Client: The target is a nucleoside phosphorylase domain-containing protein from Chloroflexota.
Target sequence: MIAIWGLTAERGESDTIETPFGAVKFTRGALGGWEAVFLKRSGDVRARVGASLELGAQRVIAVFTALSLRPEKSEGALLAPADVLDQTRAGPTTFFEGRGVGYVQMTPPFCPQLRAALLQELPADARVDTIVAACPARPITPAEARAWSALGAHAAAWGLAPEWSLARELERCYAPLLVVGESTKAALSVLENALMGVENEPKCGCSRLNPGARRVLGDDRRAWVRSGAAAHGDD
Starting binder, the first parent sequence: SEDTRRDLRRLIDEMLEQLEELRRRGYRILEVYIYENAYGNYPIFIDYRDRRGNLWVILIYLDALRNVQVREERVRR

In silico complex, binder last:
């Protein structure tokens, strides 16, 4: 099972799943020989991350439209970032508030196996260590664009934070795919081809990203989500 | 690799310093965990109780610049 965030399936069965953070709508379909679940970015980000876990998605590919911070890229250009410059200030950014256990390995921040599969389907000039700036939920200013470009960011995207770090907290294989411009349509054929090359058994280290949570809460990551919901309210 | 072995030694040295300080303060050390994390990192967790019985975790890890960092958090009950 693979989760695709930020794309709508052309065909598939729509459904709703309940999470401790709210209900999530999804479409069940297929992509690149995988059973896939497609989730839009709406509602509580913790609900979407939790829903993908409940649906059995070990792997997540998150698709974004992006603003290029480099002059050489045009509408429809595809990027698979290696790293993130998080420019957001809003929470919640963790399932583990007040647990003393919320360490997650962030080097690298994205699954290197999923990223390698995406890169194989991209032109050679896109096979570089791309840095994405994770934007706050507003338009960025010209000064921000210039500053982030000077810091080494190649693109800016909205909605990447906090979903990326929450996915990593639950030890998900997470990789972003960016499409420069206003449409993610160019992503589908790339994803189809990339996923054909992804083996059923993961060979990455993503299942070992958060030993602190496993030490305290055990191996069932659904319990981690439930613990996070209880910590944030009296329900 | 030699870099990995060197980094692990740096983490273990910091762990030993933290354990000696806890012993000096009379805090009860509960458990020490050393993990091989994904991608060549070895986070170390030290669970202890202070004199009032509060549960604490010391985390020792390599940051993105490969410097040893120490973070201490109280575990909420």
């Amino acid at each position: 099972m693979i989760a695709i965030w930020g794309l709508t399936a052309e065909r598939g069965e729509s459904d709703t799943i309940e999470t401790p953070f709210g209900a999530v709508k999804f479409t069940r379909g297929a992509l690149g020989g995988w059973e896939a679940v497609f989730l839009k970015r709406s509602g509580d980000v913790r609900a979407r991350v939790g829903a993908s876990l409940e649906l059995g998605a070990q792997r997540v590919i998150a698709v974004f439209t992006a603003l290029s911070l480099r002059p050489e890229k045009s509408e429809g250009a595809l990027l698979a970032p290696a790293d993130v410059l998080d420019q957001t200030r809003a929470g919640p950014t963790t399932f583990f508030e007040g647990r003393g256990v919320g360490y997650v390995q962030m080097t690298p921040p994205f699954c290197p196996q999923l990223r390698a599969a995406l890169l194989q389907e991209l032109p050679a000039d896109a096979r570089v260590d791309t840095i994405v700036a994770a934007c706050p939920a507003r338009p960025i200013t010209p000064a921000e664009a210039r500053a982030w470009s000077a810091l080494g960011a190649h693109a800016a995207a909205w909605g990447l934070a906090p979903e990326w770090s929450l996915a990593r907290e639950l030890e998900r294989c997470y990789a972003p795919l960016l499409v420069v411009g206003e449409s993610t349509k160019a992503a589908l054929s790339v994803l189809e081809n990339a996923l054909m090359g992804v083996e059923n058994e993961p060979k990455c280290g993503c299942s070992r990203l958060n030993p602190g949570a496993r030490r305290v809460l055990g191996d069932d990551r659904r319990a981690w989500v439930r613990s996070g919901a209880a910590a944030h309210g009296d329900d | 690799s030699e870099d990995t072995r060197r980094d692990l030694r740096r983490l273990i040295d910091e762990m030993l310093e933290q354990l000696e300080e806890l012993r000096r303060r009379g805090y009860r050390i509960l458990e020490v965990y050393i993990y091989e994390n994904a991608y060549g990192n070895y986070p170390i967790f030290i669970d202890y109780r202070d004199r009032r019985g509060n549960l604490w975790v010391i985390l020792i890890y390599l940051d993105a610049l490969r410097n040893v960092q120490v973070r201490e958090e109280r575990v909420r009950r």
Structures and binding effects alike are plausible computations here, not measurements.
What happens with tyrosine 33 to glutamate (strand 1), alanine 38 to glycine (the loop after it) and arginine 71 to tyrosine (strand 4)?

Consultant: This mutant is predicted to improve binding, so it becomes the parent sequence. The starting binder has no reliable modelled placement, so its old contacts can't be read. In the mutant, Glu33 forms a salt bridge with the target's Arg215, Tyr71 lies against Val101, and Gly38 only grazes Arg208. Opposite charges at Glu33 and Arg215 probably help, though the three swaps can't be separated.

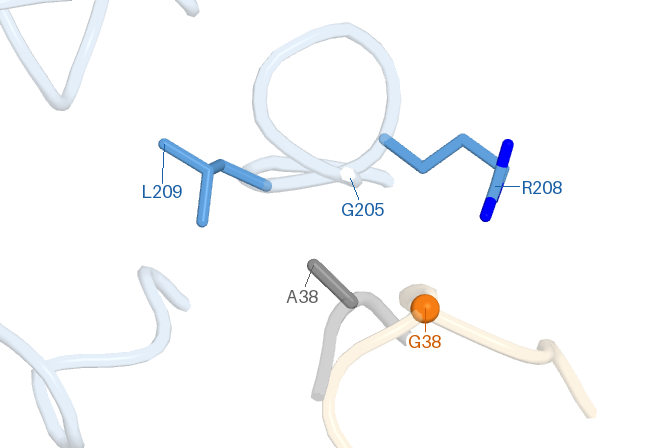
Alanine 38 to glycine, near the target's Gly205, Arg208 and Leu209: old side chain gray, new one orange, target residues blue. Only one of the repeated predictions is pictured each time, with dashes for its possible hydrogen bonds; only those that persist from model to model count as bonds in the text.

Client: On that parent, what do two strand 2 swaps do, proline 43 to glutamine and phenylalanine 45 to tyrosine?

Consultant: A further predicted gain, and the pair is carried forward. Pro43 rests on the target's Tyr103. Gln43 instead hydrogen-bonds to Tyr103's backbone and to Gln105, and touches Pro211. Phe45 packs against Pro211, Gly212 and Arg215; Tyr45 keeps the last two and adds a hydrogen bond to Gly212's backbone. The likely reason is that both new side chains can hydrogen-bond where the old ones could not.

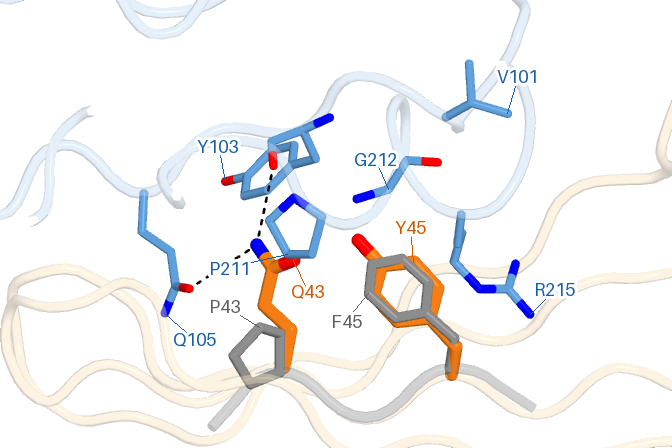
Proline 43 to glutamine and phenylalanine 45 to tyrosine, with the target's Val101, Tyr103, Gln105, Pro211, Gly212 and Arg215.

Client: And glycine 38 back to alanine, with asparagine 41 to serine on strand 2?

Consultant: Predicted binding is reduced, and the parent sequence stays. Ala38 actually gains contacts, with the target's Gln105 and Leu209 and, through its backbone, Arg208. Ser41 hydrogen-bonds to Gln105, but Asn41's hydrogen bond to Thr107's backbone is gone. Nearby, the binder's Tyr39 gives up hydrogen bonds to the backbone of Gly205 and Cys206 and gains one to Arg168. Serine's shorter reach may contribute, but the contacts don't settle it.

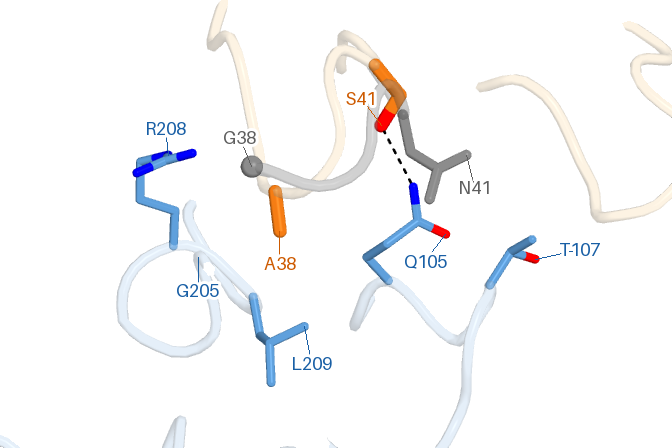
Glycine 38 to alanine and asparagine 41 to serine, beside the target's Gln105, Thr107, Gly205, Arg208 and Leu209.

Client: What about glutamate 33 to proline and glutamate 36 to aspartate, both on strand 1, plus tyrosine 71 to phenylalanine on strand 4?

Consultant: The mutant shows a large predicted loss and is dropped. In the parent, Glu33 and Glu36 make salt bridges with the target's Arg215 and Arg208, while Tyr71 packs on Gly100. The mutant has no dependable modelled pose, so its new contacts are unknown. Proline removes the charge facing Arg215, a plausible cause, but three swaps came together.

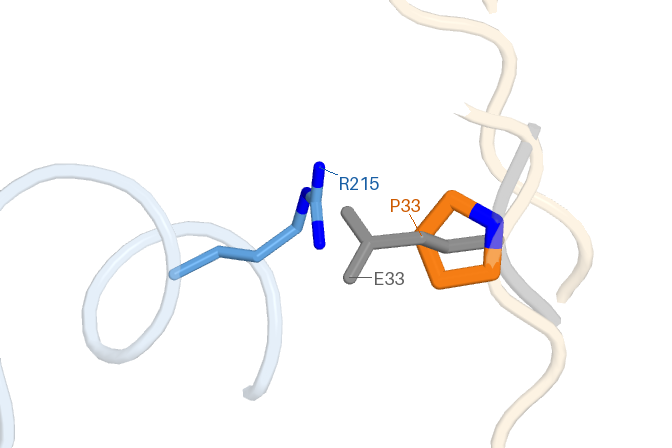
Glutamate 33 to proline, opposite the target's Arg215.

Client: Same parent: glutamate 36 to serine, and glutamine 43 to histidine?

Consultant: Predicted binding is much reduced, so nothing carries over. Glu36 pairs with the target's Arg208, and Gln43 hydrogen-bonds to Tyr103's backbone and to Gln105. No trustworthy pose shows what Ser36 or His43 would do instead. Serine has no charge to offer Arg208, which may be part of the problem.

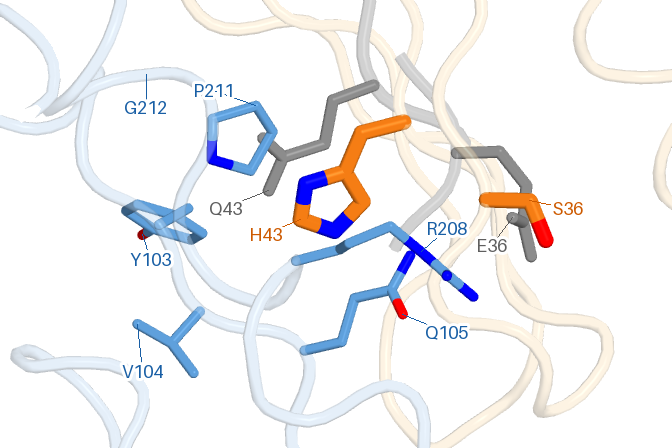
Glutamate 36 to serine and glutamine 43 to histidine, with the target's Tyr103, Val104, Gln105, Arg208, Pro211 and Gly212.

Client: Now asparagine 41 to arginine on strand 2, with glutamate 73 to aspartate on strand 4?

Consultant: This one is predicted to impair binding, and the parent sequence holds. Asn41 touches the target's Gln105 and hydrogen-bonds to Thr107's backbone; Arg41 merely packs on Thr107. Glu73 packs on Arg99 and Gly100 and hydrogen-bonds to Gly100's backbone, whereas Asp73 keeps only the packing on Gly100. Aspartate has the same charge but is shorter, which could explain the lost reach.

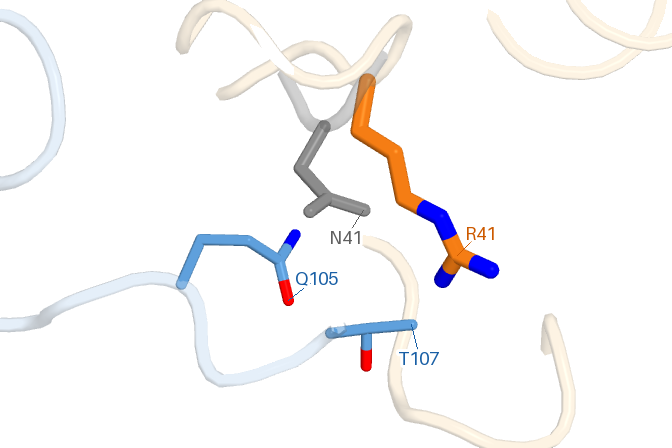
Asparagine 41 to arginine, by the target's Gln105 and Thr107.

Client: Glutamate 36 to glutamine, glycine 38 to histidine and glutamine 43 to alanine, all together?

Consultant: The model expects far weaker binding, and the parent is kept. Before the swaps, Glu36 has its salt bridge to the target's Arg208, Gly38 lightly touches Gly205 and Arg208, and Gln43 bonds to Tyr103 and Gln105. Afterwards no pose is reliable enough to read. Gln36 is close to glutamate in size but uncharged, and Ala43 can't hydrogen-bond through its side chain; either may matter.

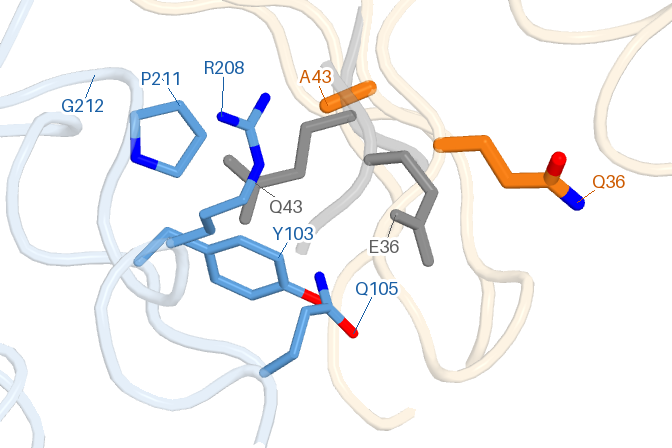
Glutamate 36 to glutamine and glutamine 43 to alanine, near the target's Tyr103, Gln105, Arg208, Pro211 and Gly212.

Client: Glutamate 33 to isoleucine on strand 1, and tyrosine 42 to phenylalanine on strand 2?

Consultant: Another large predicted loss; the parent sequence is unchanged. Glu33's salt bridge with the target's Arg215 is the main contact at stake, since Tyr42 scarcely meets Gln105. The mutant's own contacts can't be read. Isoleucine, like proline at this position, brings no charge for Arg215, which is the likelier reason.

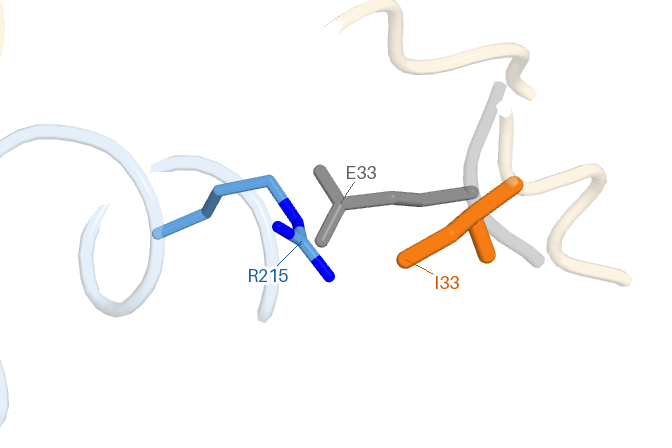
Glutamate 33 to isoleucine, facing the target's Arg215.

Client: Glutamate 36 to tyrosine, with leucine 59 to valine on strand 3?

Consultant: Predicted binding falls sharply, and the mutant is set aside. Glu36 pairs with the target's Arg208 and Leu59 packs on Tyr103, but the mutant gives no dependable pose. Tyrosine lacks glutamate's charge, and valine is smaller than leucine, so either swap could be at fault.

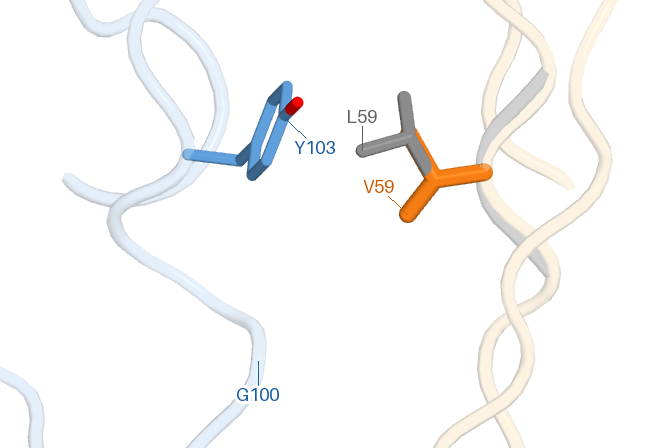
Leucine 59 to valine, laid onto the parent's pose, with the target's Gly100 and Tyr103.

Client: Still on that parent, tyrosine 35 to alanine on strand 1 and tyrosine 42 to histidine on strand 2?

Consultant: Binding is predicted to improve, and this mutant is the new parent sequence. Tyr35 packs on the target's Pro211 and Arg215; Ala35 keeps only Pro211. His42 grazes Gln105 just as Tyr42 does. Around them, Glu33 now also packs on Arg215, and Asn37 reaches Leu209 and Pro211, although Tyr39 loses two backbone hydrogen bonds. Perhaps the smaller alanine leaves its neighbors more room.

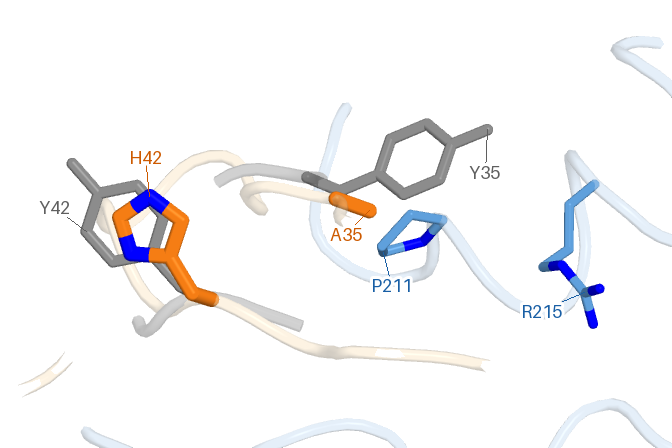
Tyrosine 35 to alanine and tyrosine 42 to histidine, with the target's Pro211 and Arg215.

Client: On the new parent, tyrosine 39 to asparagine in the loop, aspartate 47 to tryptophan on strand 2, and valine 75 to glutamate near the chain's end?

Consultant: A predicted loss, so the parent stays. Tyr39 spreads over the target's Thr107, Pro108, Pro112, Gly205, Cys206 and Leu209 and hydrogen-bonds to Arg168. Asn39 covers only three of those and bonds to Pro108's backbone. Asp47's salt bridge with Arg215 gives way to a faint touch from Trp47, while Glu75 gains a salt bridge with Arg99. Losing Tyr39's broad aromatic surface probably hurts, but its share can't be isolated.

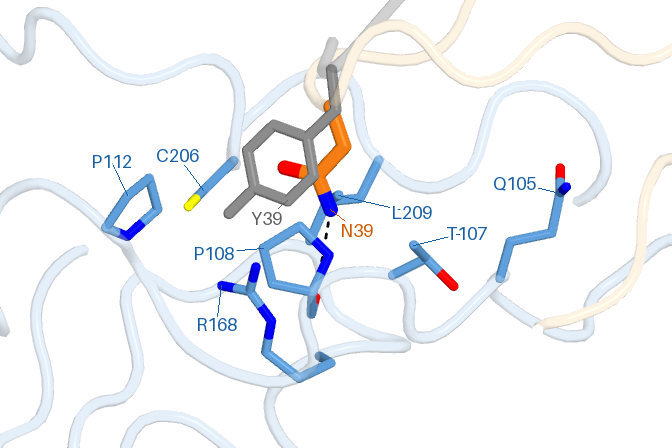
Tyrosine 39 to asparagine, among the target's Gln105, Thr107, Pro108, Pro112, Arg168, Cys206 and Leu209.

Client: Valine 57 to phenylalanine on strand 3, and glutamate 73 to leucine on strand 4?

Consultant: It is predicted to impair binding severely, and neither swap is kept. Val57 packs on the target's Gly100, and Glu73 hydrogen-bonds to the backbone of Gly98, Arg99 and Gly100. The mutant's pose is too uncertain to read. Leucine's side chain can't make those hydrogen bonds, a likely contributor alongside the bulkier Phe57.

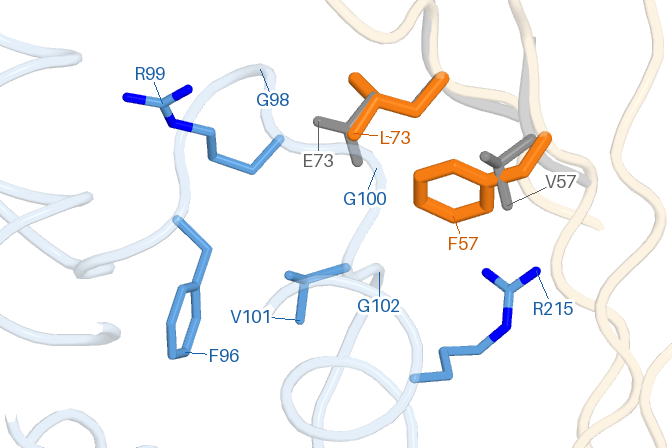
Valine 57 to phenylalanine and glutamate 73 to leucine, laid onto the parent's pose, near the target's Phe96, Gly98, Arg99, Gly100, Val101, Gly102 and Arg215.

Client: Asparagine 37 to aspartate on strand 1, with asparagine 67 to arginine on strand 4?

Consultant: Predicted binding is improved, and both swaps join the parent sequence. Asp37 packs on the target's Leu209 and Pro211 exactly as Asn37 does, and residue 67 has no steady target contact either way. Tyr39 regains a hydrogen bond to Gly205's backbone but loses the one to Arg168, and Gln43 loses its bond to Gln105. These contacts don't explain the gain.

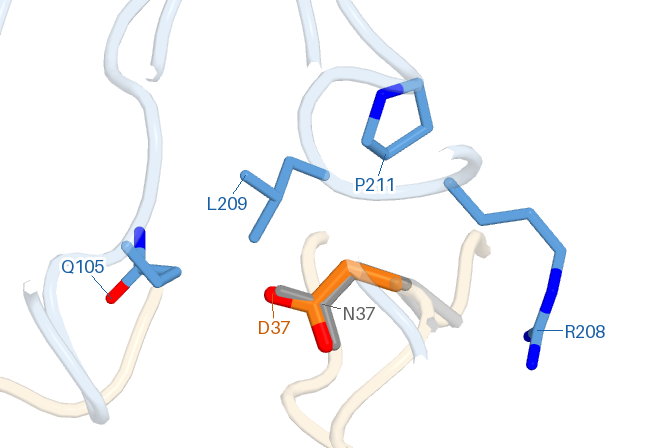
Asparagine 37 to aspartate, with the target's Gln105, Arg208, Leu209 and Pro211.

Client: From there, glycine 38 to serine, aspartate 47 to phenylalanine and glutamate 73 to arginine?

Consultant: The prediction is a large loss, and the parent remains. Gly38 shares a backbone-to-backbone hydrogen bond with the target's Arg208, Asp47 pairs with Arg215, and Glu73 bonds to the backbone of Gly98, Arg99 and Gly100. No reliable pose shows what replaces them. Two negative charges disappear beside a target surface rich in arginine, which probably counts against the mutant.

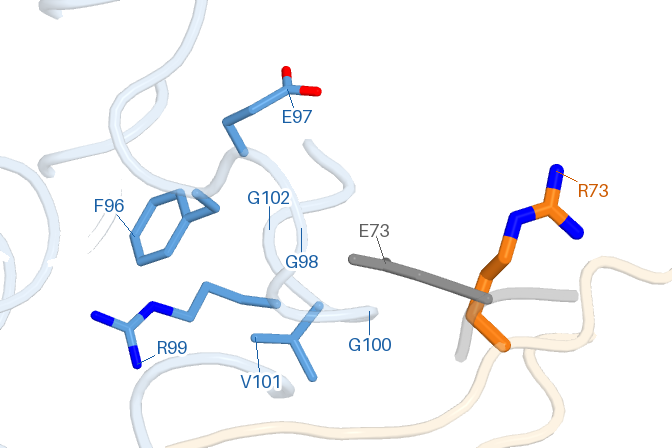
Glutamate 73 to arginine, by the target's Phe96, Glu97, Gly98, Arg99, Gly100, Val101 and Gly102.

Client: Leucine 62 to methionine on strand 3, and tyrosine 71 to phenylalanine on strand 4?

Consultant: Predicted binding is reduced; the parent sequence stands. Leu62 hardly meets the target's Gln105, while Met62 hydrogen-bonds to it through its backbone. Tyr71 packs on Gly102 and Tyr103, and Phe71 keeps only Tyr103. That is a small change in contacts, not enough to account for the loss with confidence.

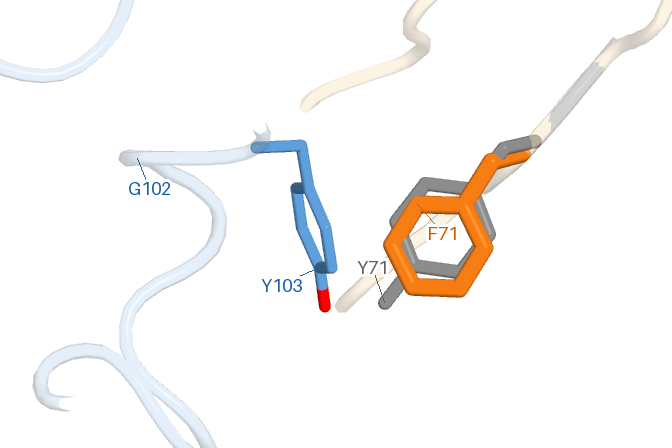
Tyrosine 71 to phenylalanine, beside the target's Gly102 and Tyr103.

Client: And aspartate 37 to leucine on strand 1, with tyrosine 61 to phenylalanine on strand 3?

Consultant: Much weaker binding is predicted, so the parent is retained. Leu37 keeps the target's Leu209 and Pro211 and adds Gln105, but Phe61 loses Tyr61's steady packing on Tyr103 and Gln105. Gly38's backbone bond to Arg208 and Tyr39's bond to Gly205 go too. Extra greasy contact at 37 evidently doesn't make up for the rest in the model.

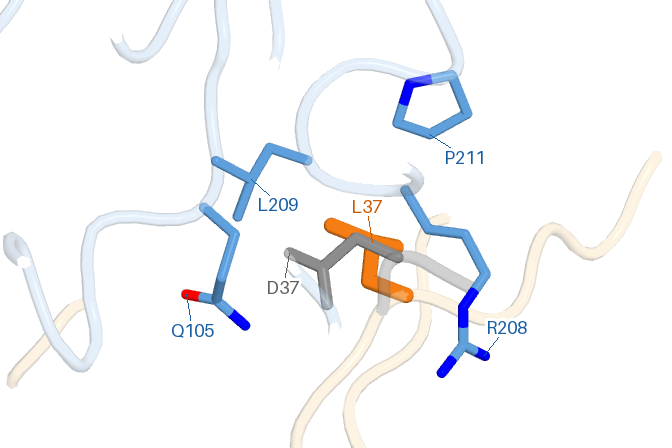
Aspartate 37 to leucine, near the target's Gln105, Arg208, Leu209 and Pro211.

Client: Which sequence ends up best?

Consultant: The parent carrying Asp37 and Arg67, with a large predicted gain over the starting binder.
Final binder: SEDTRRDLRRLIDEMLEQLEELRRRGYRILEVEIAEDGYGNHQIYIDYRDRRGNLWVILIYLDALRRVQVYEERVRR

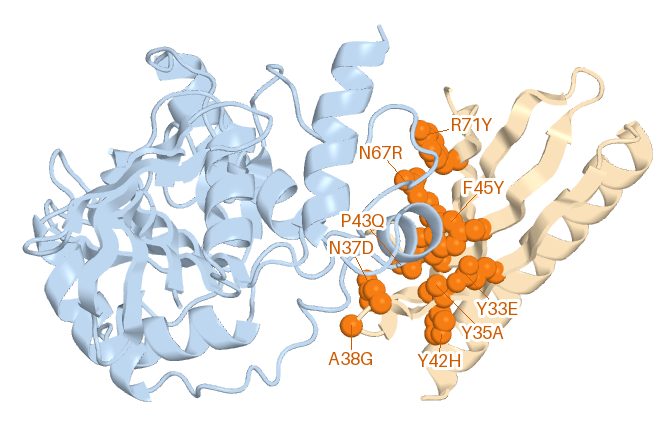
The whole final complex, target pale blue and binder pale orange, with side chains that differ from the start as orange spheres.

Client: So what does this target want from a binder?

Consultant: The predictions favor negative charge facing the target's arginines. Glu33 and Asp47 both pair with Arg215, and every uncharged replacement tried there comes with a loss. Glu36 also looks worth keeping: all four replacements accompany large losses, though its salt bridge to Arg208 is absent from the final interface.

Strand 4 favors Glu73, long enough to hydrogen-bond to the backbone of Gly98, Arg99 and Gly100; shorter, greasy and positive substitutes all fare worse. On strand 2, polar side chains suit the middle: Asn41 for Thr107's backbone, Gln43 beside Gln105, and Tyr45 for Gly212's backbone.

Aromatic surface helps at Tyr39, which covers Pro108, Pro112 and Leu209, and at Tyr61 and Tyr71 around Tyr103. Val57 and Leu59 fill the space by Gly100, Gly102 and Tyr103, where a larger and a smaller side chain respectively do poorly. Small residues seem best at 35 and 38, and Asp37 is preferred to leucine.

What to avoid, then, is removing those acids, adding bulk at 38 or 57, or trading polar groups for grease at 43 and 73. Every mutant combines swaps, so each of these lessons is a lead, not an isolated effect.